The starting design was an antibody Fv that sat across the strands and neighbouring loops of CopZ, a bacterial copper chaperone.

Target: MADKREILNVGGMSCEMCAKSVARALKTLDGVHHVKVELDDDLVEVDYDESKVELAALKKAVEEAGYDIV

Starting design: VH: QVQLVQSGAEVKKPGASVKVSCRASGYTFTNFRVSWVRQAPGQGLEWMGWIILNTGATDYSQKLQGRVTMTTDTSTNTVYMELRTLQSDDTAVYYCARIVLIDPRGRWSIYKLVWGQGTTVTVSS VL: DVVMTQSPLSLPVTLGQPASISCRSSQSHLHSDGYTSLNWFQQGPGQSPRRLIYKVSTRISGVPDRFSGSGSGTDFTLKISRVEAEDVGVYYCMQKVGSRRTFGGGTKVEIK

A model of the two together, with the target as the first chain:
């Protein structure tokens, strides 16, 4: 299986709890393997199986957690 | 591996505009944010704003709001920063900068903040 | 509206001696969980800047461990435990506030 790595620009993350919330929301999706949040740079890195989850679902999960996809 | 190449030096008169380009090379197209930072002679760094290449989304410093416009050309992997109504205190070196992935195959990406070479803009009568 | 004030503006230092650079923010952006977006940058003579430290104290990969950051609230410090010739340059703090960034005025480190 080939992992795909996506880097999302995410606004509204002002704390470590924000980062944890985003990471948790993404990790609940079937096919998401790893999530890394870089608060200072507003970045979220996601490794995922593109056959199980689409980029749009990743973005939706972030938005439903209360943060902006920029 | 990734380089940010900026357009060449410019000399402008007060009241004119300048448009500086910044093109990423050695790099395949991805969604990324490009920041602009300027530095007047003998002075410190001043953040100007950022633009997202793919979406065109921007945020500008409060000081420059209304005078600066940033745009993109995704077909050439290029961003532009235009500063209007130039005054002598706009004389500076203008830098673009962005985060890049150095090792995308590793367990975690290594992020590096890469800077362009700078573009000198001189505003004089 | 955040203003970042650095001191000193110029710091002549003897090789091998420690250096200490202060950065003060006009507003505290300390979150209840302790997060603060405070970065340190270094700009050598004639060079583009590079980032040394983020999140107050976390060194960027490849930055020598003689560089350390500390502080909270409005007061932050960059220390160089033993200055080397390659450390000459101007050091800037920077804070992220929302989607915006603000640099300090800079501290020039030079060998005396």
């Amino acid at each position: 299986m080939a992992d795909k790595r996506e880097i999302l620009n995410v606004g509204g993350m002002s704390c470590e709890m924000c980062a944890k919330s985003v990471a948790r929301a993404l990790k609940t999706l079937d096919g998401v393997h790893h999530v890394k949040v870089e608060l200072d740079d507003d970045l979220v890195e996601v490794d995922y199986d593109e056959s199980k989850v689409e980029l749009a679902a990743l973005k939706k999960a972030v938005e439903e957690a209360g943060y902006d996809i920029v | 591996q990734v380089q940010l190449v900026q357009s060449g030096a410019e000399v402008k008169k007060p009241g004119a505009s300048v448009k500086v380009s910044c093109r990423a090379s050695g790099y395949t197209f991805t969604n990324f944010r490009v920041s602009w930072v300027r530095q007047a002679p003998g002075q410190g760094l001043e953040w100007m704003g950022w633009i997202i290449l793919n979406t065109g989304a921007t945020d500008y410093s409060q000081k420059l709001q209304g005078r600066v416009t940033m745009t993109t050309d995704t077909s050439t992997n290029t961003v532009y920063m235009e500063l209007r109504t130039l005054q002598s205190d706009d004389t500076a070196v203008y830098y673009c900068a962005r985060i890049v992935l150095i090792d995308p195959r590793g367990r975690w990406s290594i992020y590096k903040l890469v800077w362009g070479q700078g573009t000198t803009v001189t505003v004089s009568s | 509206d955040v203003v970042m004030t650095q001191s000193p503006l110029s710091l002549p230092v003897t090789l091998g001696q420690p250096a200490s650079i202060s950065c003060r923010s006009s507003q505290s952006h300390l979150h209840s969980d302790g997060y603060t977006s405070l970065n340190w940058f270094q700009q050598g003579p004639g060079q583009s800047p590079r980032r040394l430290i983020y999140k107050v104290s976390t060194r960027i990969s490849g930055v020598p461990d003689r560089f350390s950051g500390s502080g909270s609230g409005t007061d932050f410090t960059l220390k160089i435990s033993r200055v080397e010739a390659e450390d000459v340059g101007v050091y800037y703090c920077m804070q992220k506030v929302g989607s915006r960034r603000t640099f300090g005025g800079g501290t020039k480190v030079e060998i005396k």

Every structure and binding outcome here was computed, not measured. Binder residues are labelled HC (heavy chain) or LC (light chain) and numbered sequentially along each; unlabelled residues are the target's.

HC Arg33, LC Arg51, LC Lys96 and LC Arg101 surrounded an acidic stretch, Asp40 to Asp42. CDR-H3 lay along the strands, where HC Ser109 hydrogen-bonded to Arg5 and Glu45, while CDR-L1 covered the loop around Cys15.

Round 1 introduced HC Ser109Asp and LC Asp33Gly, and this binder was predicted to bind less avidly than the starting design. The serine's hydrogen bonds vanished, perhaps partly because Glu45 repelled the new aspartate. Glycine had no side chain to bond with the backbone of Glu16 and Met17.

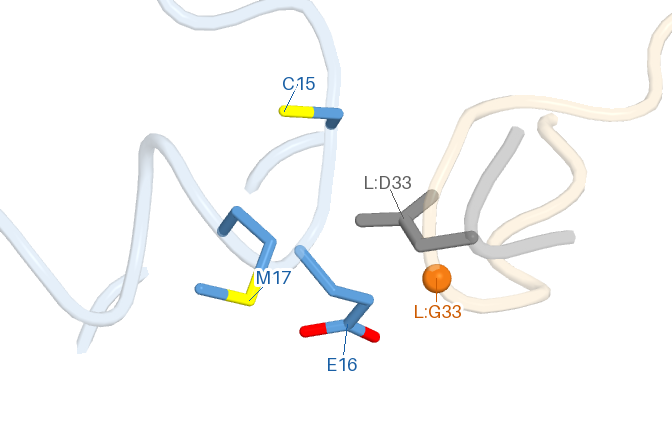
LC Asp33Gly beside Cys15, Glu16 and Met17, with old side chains gray, new ones orange and target residues blue. Dashes in these pictures mark polar contacts in a single prediction; the description keeps to bonds found in a majority of the models.

Round 2's variant, with HC Asn31Met, HC Arg33Tyr, HC Ile99Val and LC Tyr35Leu, was expected to bind far less avidly than the start. Neutral tyrosine could not keep arginine's salt bridge to Asp42, valine no longer reached Leu43, and leucine gave up the hydrogen bonds to Asp40. Methionine's backbone gained a bond to Asn9.

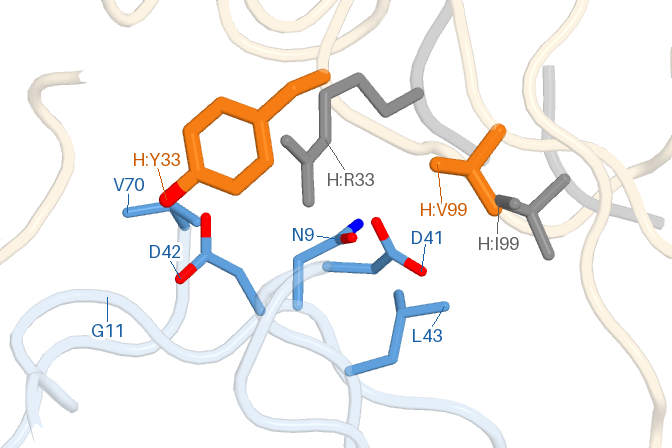
HC Arg33Tyr and HC Ile99Val near Asp41, Asp42 and Leu43.

Round 3 built HC Ile99Leu, HC Asp103Gly, HC Arg107Lys and LC Lys96Tyr into the starting design, giving a weaker predicted binder. Tyrosine still touched Asp40 but lacked lysine's salt bridge to Asp42, and leucine lost isoleucine's contact with Leu43.

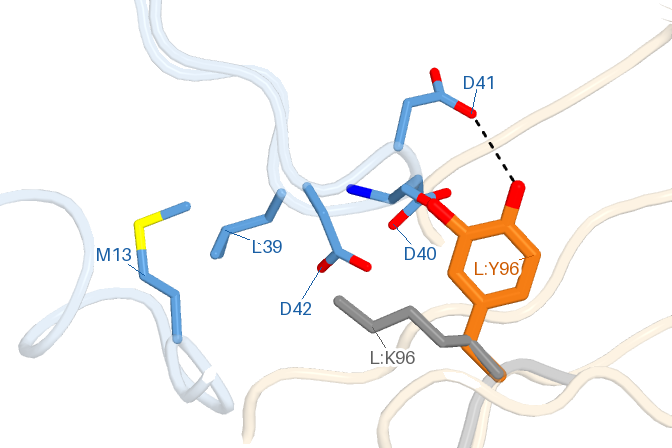
LC Lys96Tyr beside Leu39, Asp40 and Asp42.

In round 4, the computed effect of LC Asp33Ser with LC Lys96Asp was strongly negative. The variant could not be placed reliably, so its contacts were unknown. Plausibly, an acid replacing the lysine beside Asp40 and Asp42 turned attraction into repulsion.

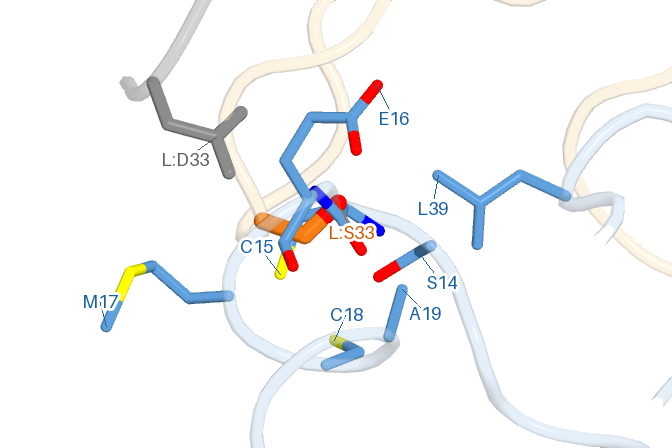
LC Asp33Ser overlaid on the earlier pose, near Cys15 and Glu16.

With HC Trp108Leu and HC Tyr111Leu, round 5's binder was predicted to bind less avidly than the start. HC Leu108 settled against Ile7 and Leu43, but HC Leu111 only grazed the target, and the side chain of HC Ser109 lost its bonds to Arg5 and Glu45.

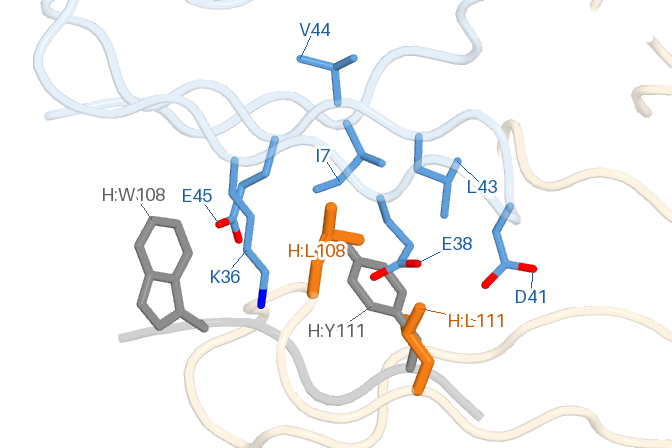
HC Trp108Leu and HC Tyr111Leu near Ile7, Leu43 and Glu45, with the old binder overlaid on the new pose.

Round 6's variant, carrying HC Pro104Asp, HC Trp108Leu, HC Ser109His and LC Ser37Tyr, was expected to bind far less avidly. The mutated CDR-H3 residues lost their hydrogen bonds to Arg5, Lys36 and Glu45. The tyrosine's new packing against Leu39 and Asp40 apparently could not compensate.

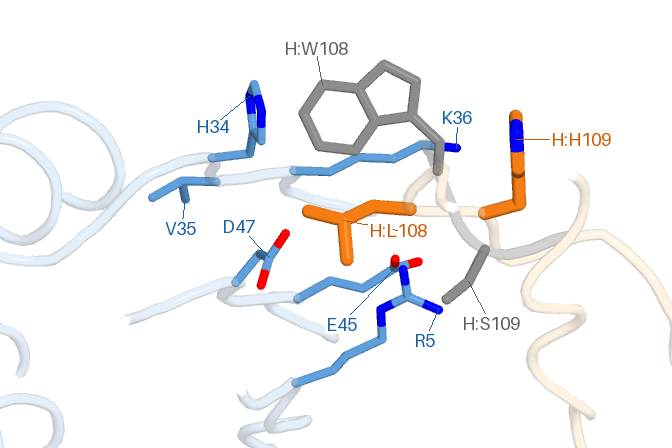
HC Ser109His and HC Trp108Leu near Arg5, Lys36 and Glu45.

Round 7 built HC Ile52Gly, HC Arg107His, HC Trp108His and LC Tyr35Leu into the starting design, giving a stronger predicted binder. The backbone of HC His107 bonded to Arg5, that of HC Arg33 bonded to Asn9, and HC Asn54 engaged Val70. Removing isoleucine's bulk may have let the heavy chain settle closer, outweighing CDR-L1's lost contacts with Cys15 and Asp40, though no mutation was tested alone. All four were carried forward as the best design so far.

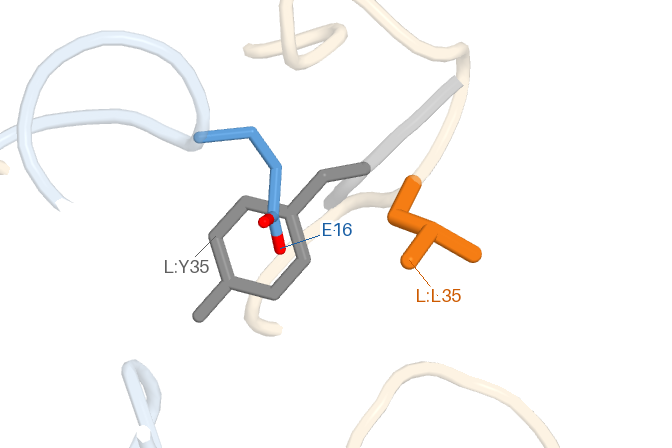
LC Tyr35Leu near Glu16, with the old binder overlaid on the new pose.

In round 8, the modelled effect of HC Arg33Lys with LC His31Asp was strongly negative, and no dependable pose emerged. Lysine kept the charge but perhaps not arginine's geometry against Asp42. The histidine had lacked steady contacts, though its replacement added negative charge facing an acidic target.

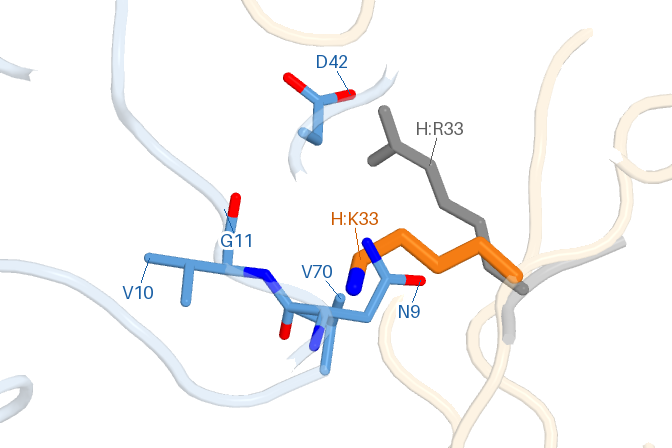
HC Arg33Lys overlaid on the earlier pose, near Asn9 and Asp42.

With HC Arg105Ser, HC His107Arg, HC His108Gly and HC Tyr111Gly, round 9's binder was predicted to bind far less avidly than round 7's. The restored arginine paired with Asp47, but packing against Ile7 and Leu43 and hydrogen bonds to Arg5 were lost. The glycines may have left the loop too flexible.

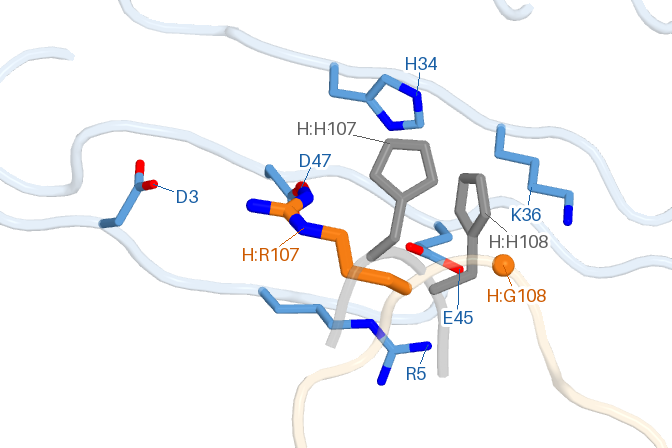
HC His107Arg and HC His108Gly near Arg5, Lys36 and Asp47.

Round 10's variant, with HC Ser109Arg, LC Asp33Ser, LC Leu35Ile and LC Asn39Gly, was expected to bind less avidly than the best design so far. Arginine formed a salt bridge with Glu45 but crowded the similarly charged Arg5, which lost bonds to CDR-H3. Glycine removed asparagine's hydrogen bond to Asp40.

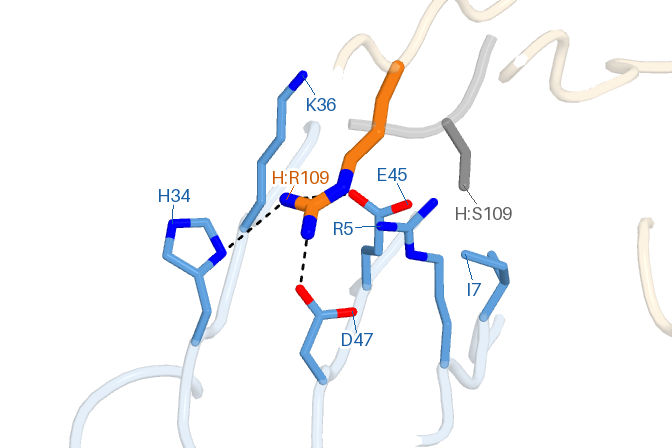
HC Ser109Arg beside Arg5 and Glu45.

Round 11 built HC Tyr111Glu, LC Asp33Phe, LC Leu35Val and LC Gly98Asn into the round 7 design, giving a much weaker predicted binder. Its placement was too uncertain to read contacts, but glutamate probably suited neither the hydrophobic Ile7 and Leu43 nor the acidic Glu45, all formerly touched by tyrosine.

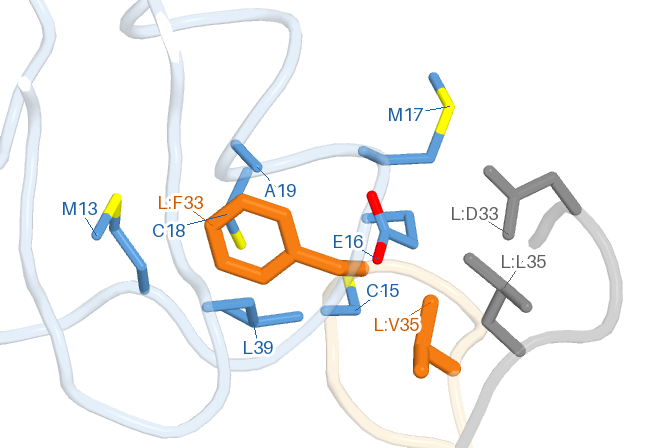
LC Asp33Phe and LC Leu35Val overlaid on the earlier pose, near Cys15 and Glu16.

In round 12, the computed effect of HC Phe32Tyr, HC Ser109Asn, LC Ser37Ala and LC Tyr54Lys was strongly negative. Lysine gained a salt bridge to Glu38, but phenylalanine's packing against Ile7 and Leu43 was lost. Asparagine no longer hydrogen-bonded to Glu45, and alanine had no hydroxyl to offer Asp40.

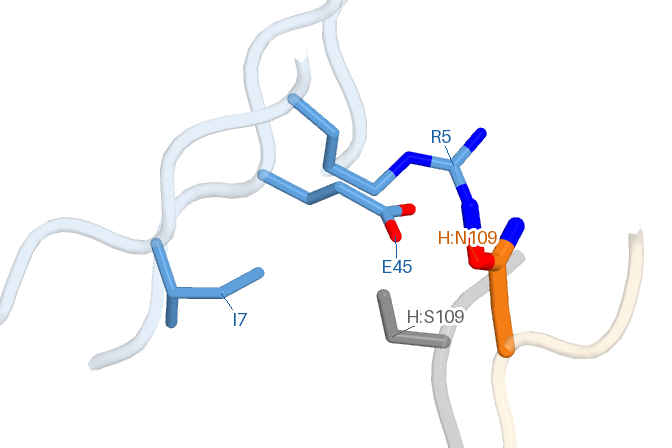
HC Ser109Asn near Arg5, Ile7 and Glu45.

With HC Tyr111Leu and LC Leu35Ile, round 13's binder was predicted to bind more avidly than round 7's, and both mutations were kept. Their own contacts did not explain this: leucine only brushed Ile7 and Leu43 and lost tyrosine's bond to Glu45, while isoleucine touched nothing steadily. Neighbours may have fitted better, since HC Ile99 now met Leu43, LC His31 met Cys15 and LC Thr36 met Glu16.

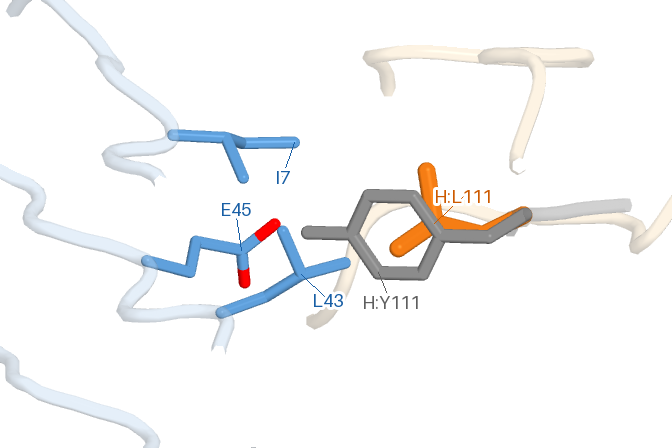
HC Tyr111Leu near Ile7, Leu43 and Glu45.

Round 14's variant, with HC Arg33Tyr, HC Leu101Ile, HC Ser109Tyr and HC Leu111Thr, was expected to bind less avidly than round 13's. It gained packing against Ile7 but gave up arginine's salt bridge to Asp42 and serine's bonds to Arg5 and Glu45, seemingly a poor trade on so charged a surface.

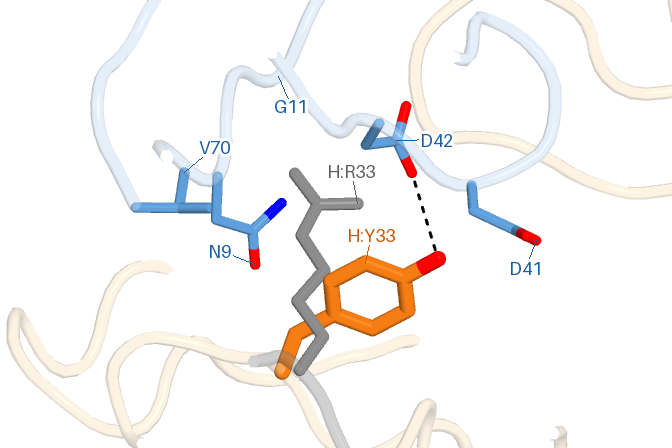
HC Arg33Tyr near Asn9, Asp42 and Val70.

Round 15 built HC Ser109Asp and LC Ser37Lys into the best design so far, giving a much weaker predicted binder. Aspartate again failed to bridge Arg5 and Glu45. Lysine reached the backbone of Ser14 but lost serine's bond to Asp40, perhaps being too long for it.

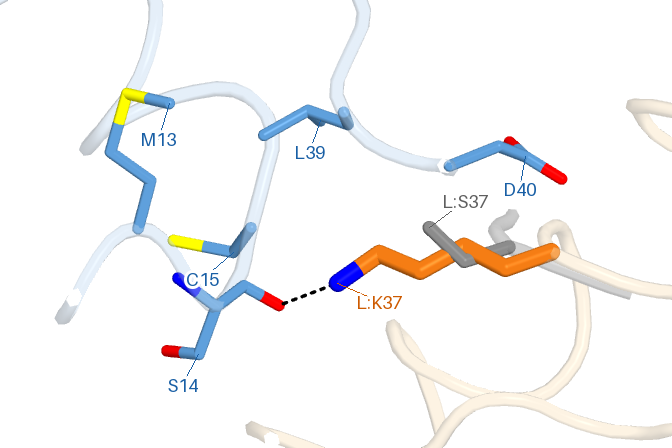
LC Ser37Lys near Ser14, Leu39 and Asp40.

In round 16, the modelled effect of HC Gly106Gln with LC Thr36Arg was negative. Glutamine lost the backbone bond to Arg5, which may have required a turn that glycine adopts easily. Arginine gave up threonine's packing against Glu16 without forming a salt bridge.

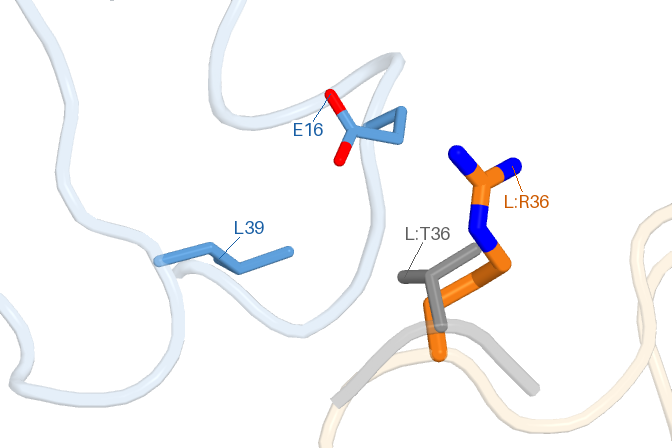
LC Thr36Arg near Glu16 and Leu39.

With LC Ser37His and LC Asn39Ile, round 17's binder was predicted to bind far less avidly, and its pose was unreliable. Both original residues had hydrogen-bonded to Asp40, where a bulky ring and a nonpolar side chain were probably poor substitutes.

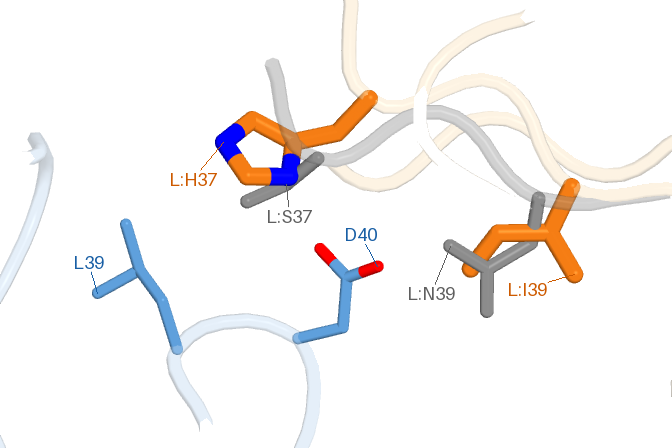
LC Ser37His and LC Asn39Ile near the target's Leu39 and Asp40.

Round 18's variant, with HC Arg33Leu, HC Gly52Arg, HC Ser109Ala and LC Arg101Thr, was expected to bind far less avidly than the best design so far. No trustworthy pose showed why, but it had removed two arginines paired with Asp42 and the hydroxyl bridging Arg5 and Glu45, while adding bulk beside Val70.

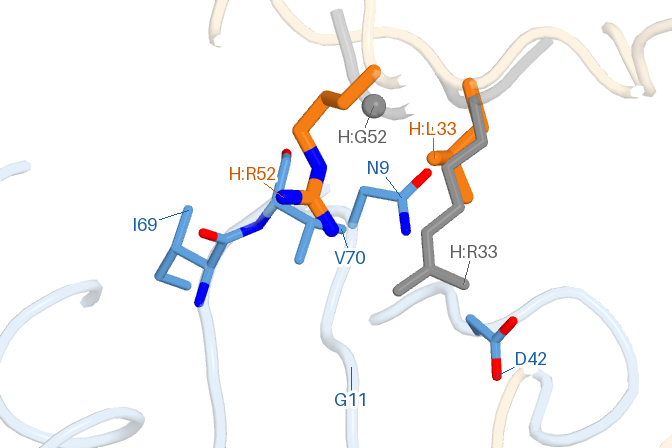
HC Arg33Leu and HC Gly52Arg overlaid on the earlier pose, near Asn9, Asp42 and Val70.

The best design overall came from round 13, differing from the start by HC Ile52Gly, HC Arg107His, HC Trp108His, HC Tyr111Leu and LC Tyr35Ile. It was predicted to bind more avidly than the start, with a moderately confident interface.

Final design: VH: QVQLVQSGAEVKKPGASVKVSCRASGYTFTNFRVSWVRQAPGQGLEWMGWIGLNTGATDYSQKLQGRVTMTTDTSTNTVYMELRTLQSDDTAVYYCARIVLIDPRGHHSILKLVWGQGTTVTVSS VL: DVVMTQSPLSLPVTLGQPASISCRSSQSHLHSDGITSLNWFQQGPGQSPRRLIYKVSTRISGVPDRFSGSGSGTDFTLKISRVEAEDVGVYYCMQKVGSRRTFGGGTKVEIK

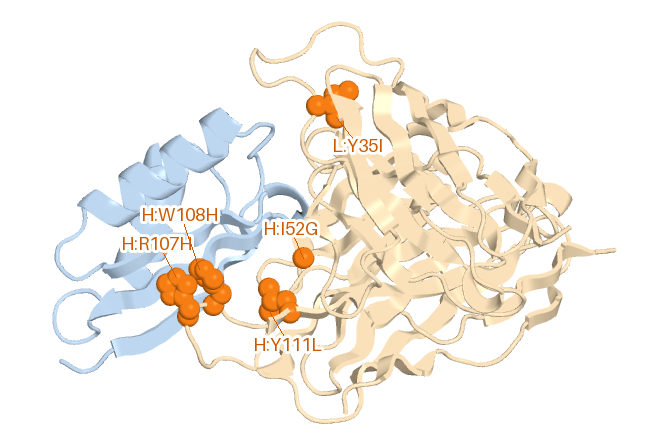
The final complex, with the target pale blue, the binder pale orange and side chains that differ from the start as orange spheres.

Because mutations always came in groups, the lessons for single positions remained inferences. Around Asp40 to Asp42, the predictions favored positive charge from HC Arg33, LC Arg51, LC Lys96 and LC Arg101, supported by the small hydrogen-bond donors LC Ser37 and LC Asn39. Along the strands they favored HC Ser109 between Arg5 and Glu45, since every variant replacing it fared worse, and a CDR-H3 backbone shaped to hold Arg5 through HC Pro104, HC Gly106 and HC His107.

They also favored hydrophobic cover for the Ile7 and Leu43 patch, from HC Phe32 and HC Ile99, and little bulk at HC position 52 near Val70. Aliphatic side chains could suffice at HC position 111 and LC position 35, depending on the accompanying mutations. The predictions argued against acids facing the target's acids, removing Asp42's salt-bridge partners, and large side chains where small polar ones already made hydrogen bonds.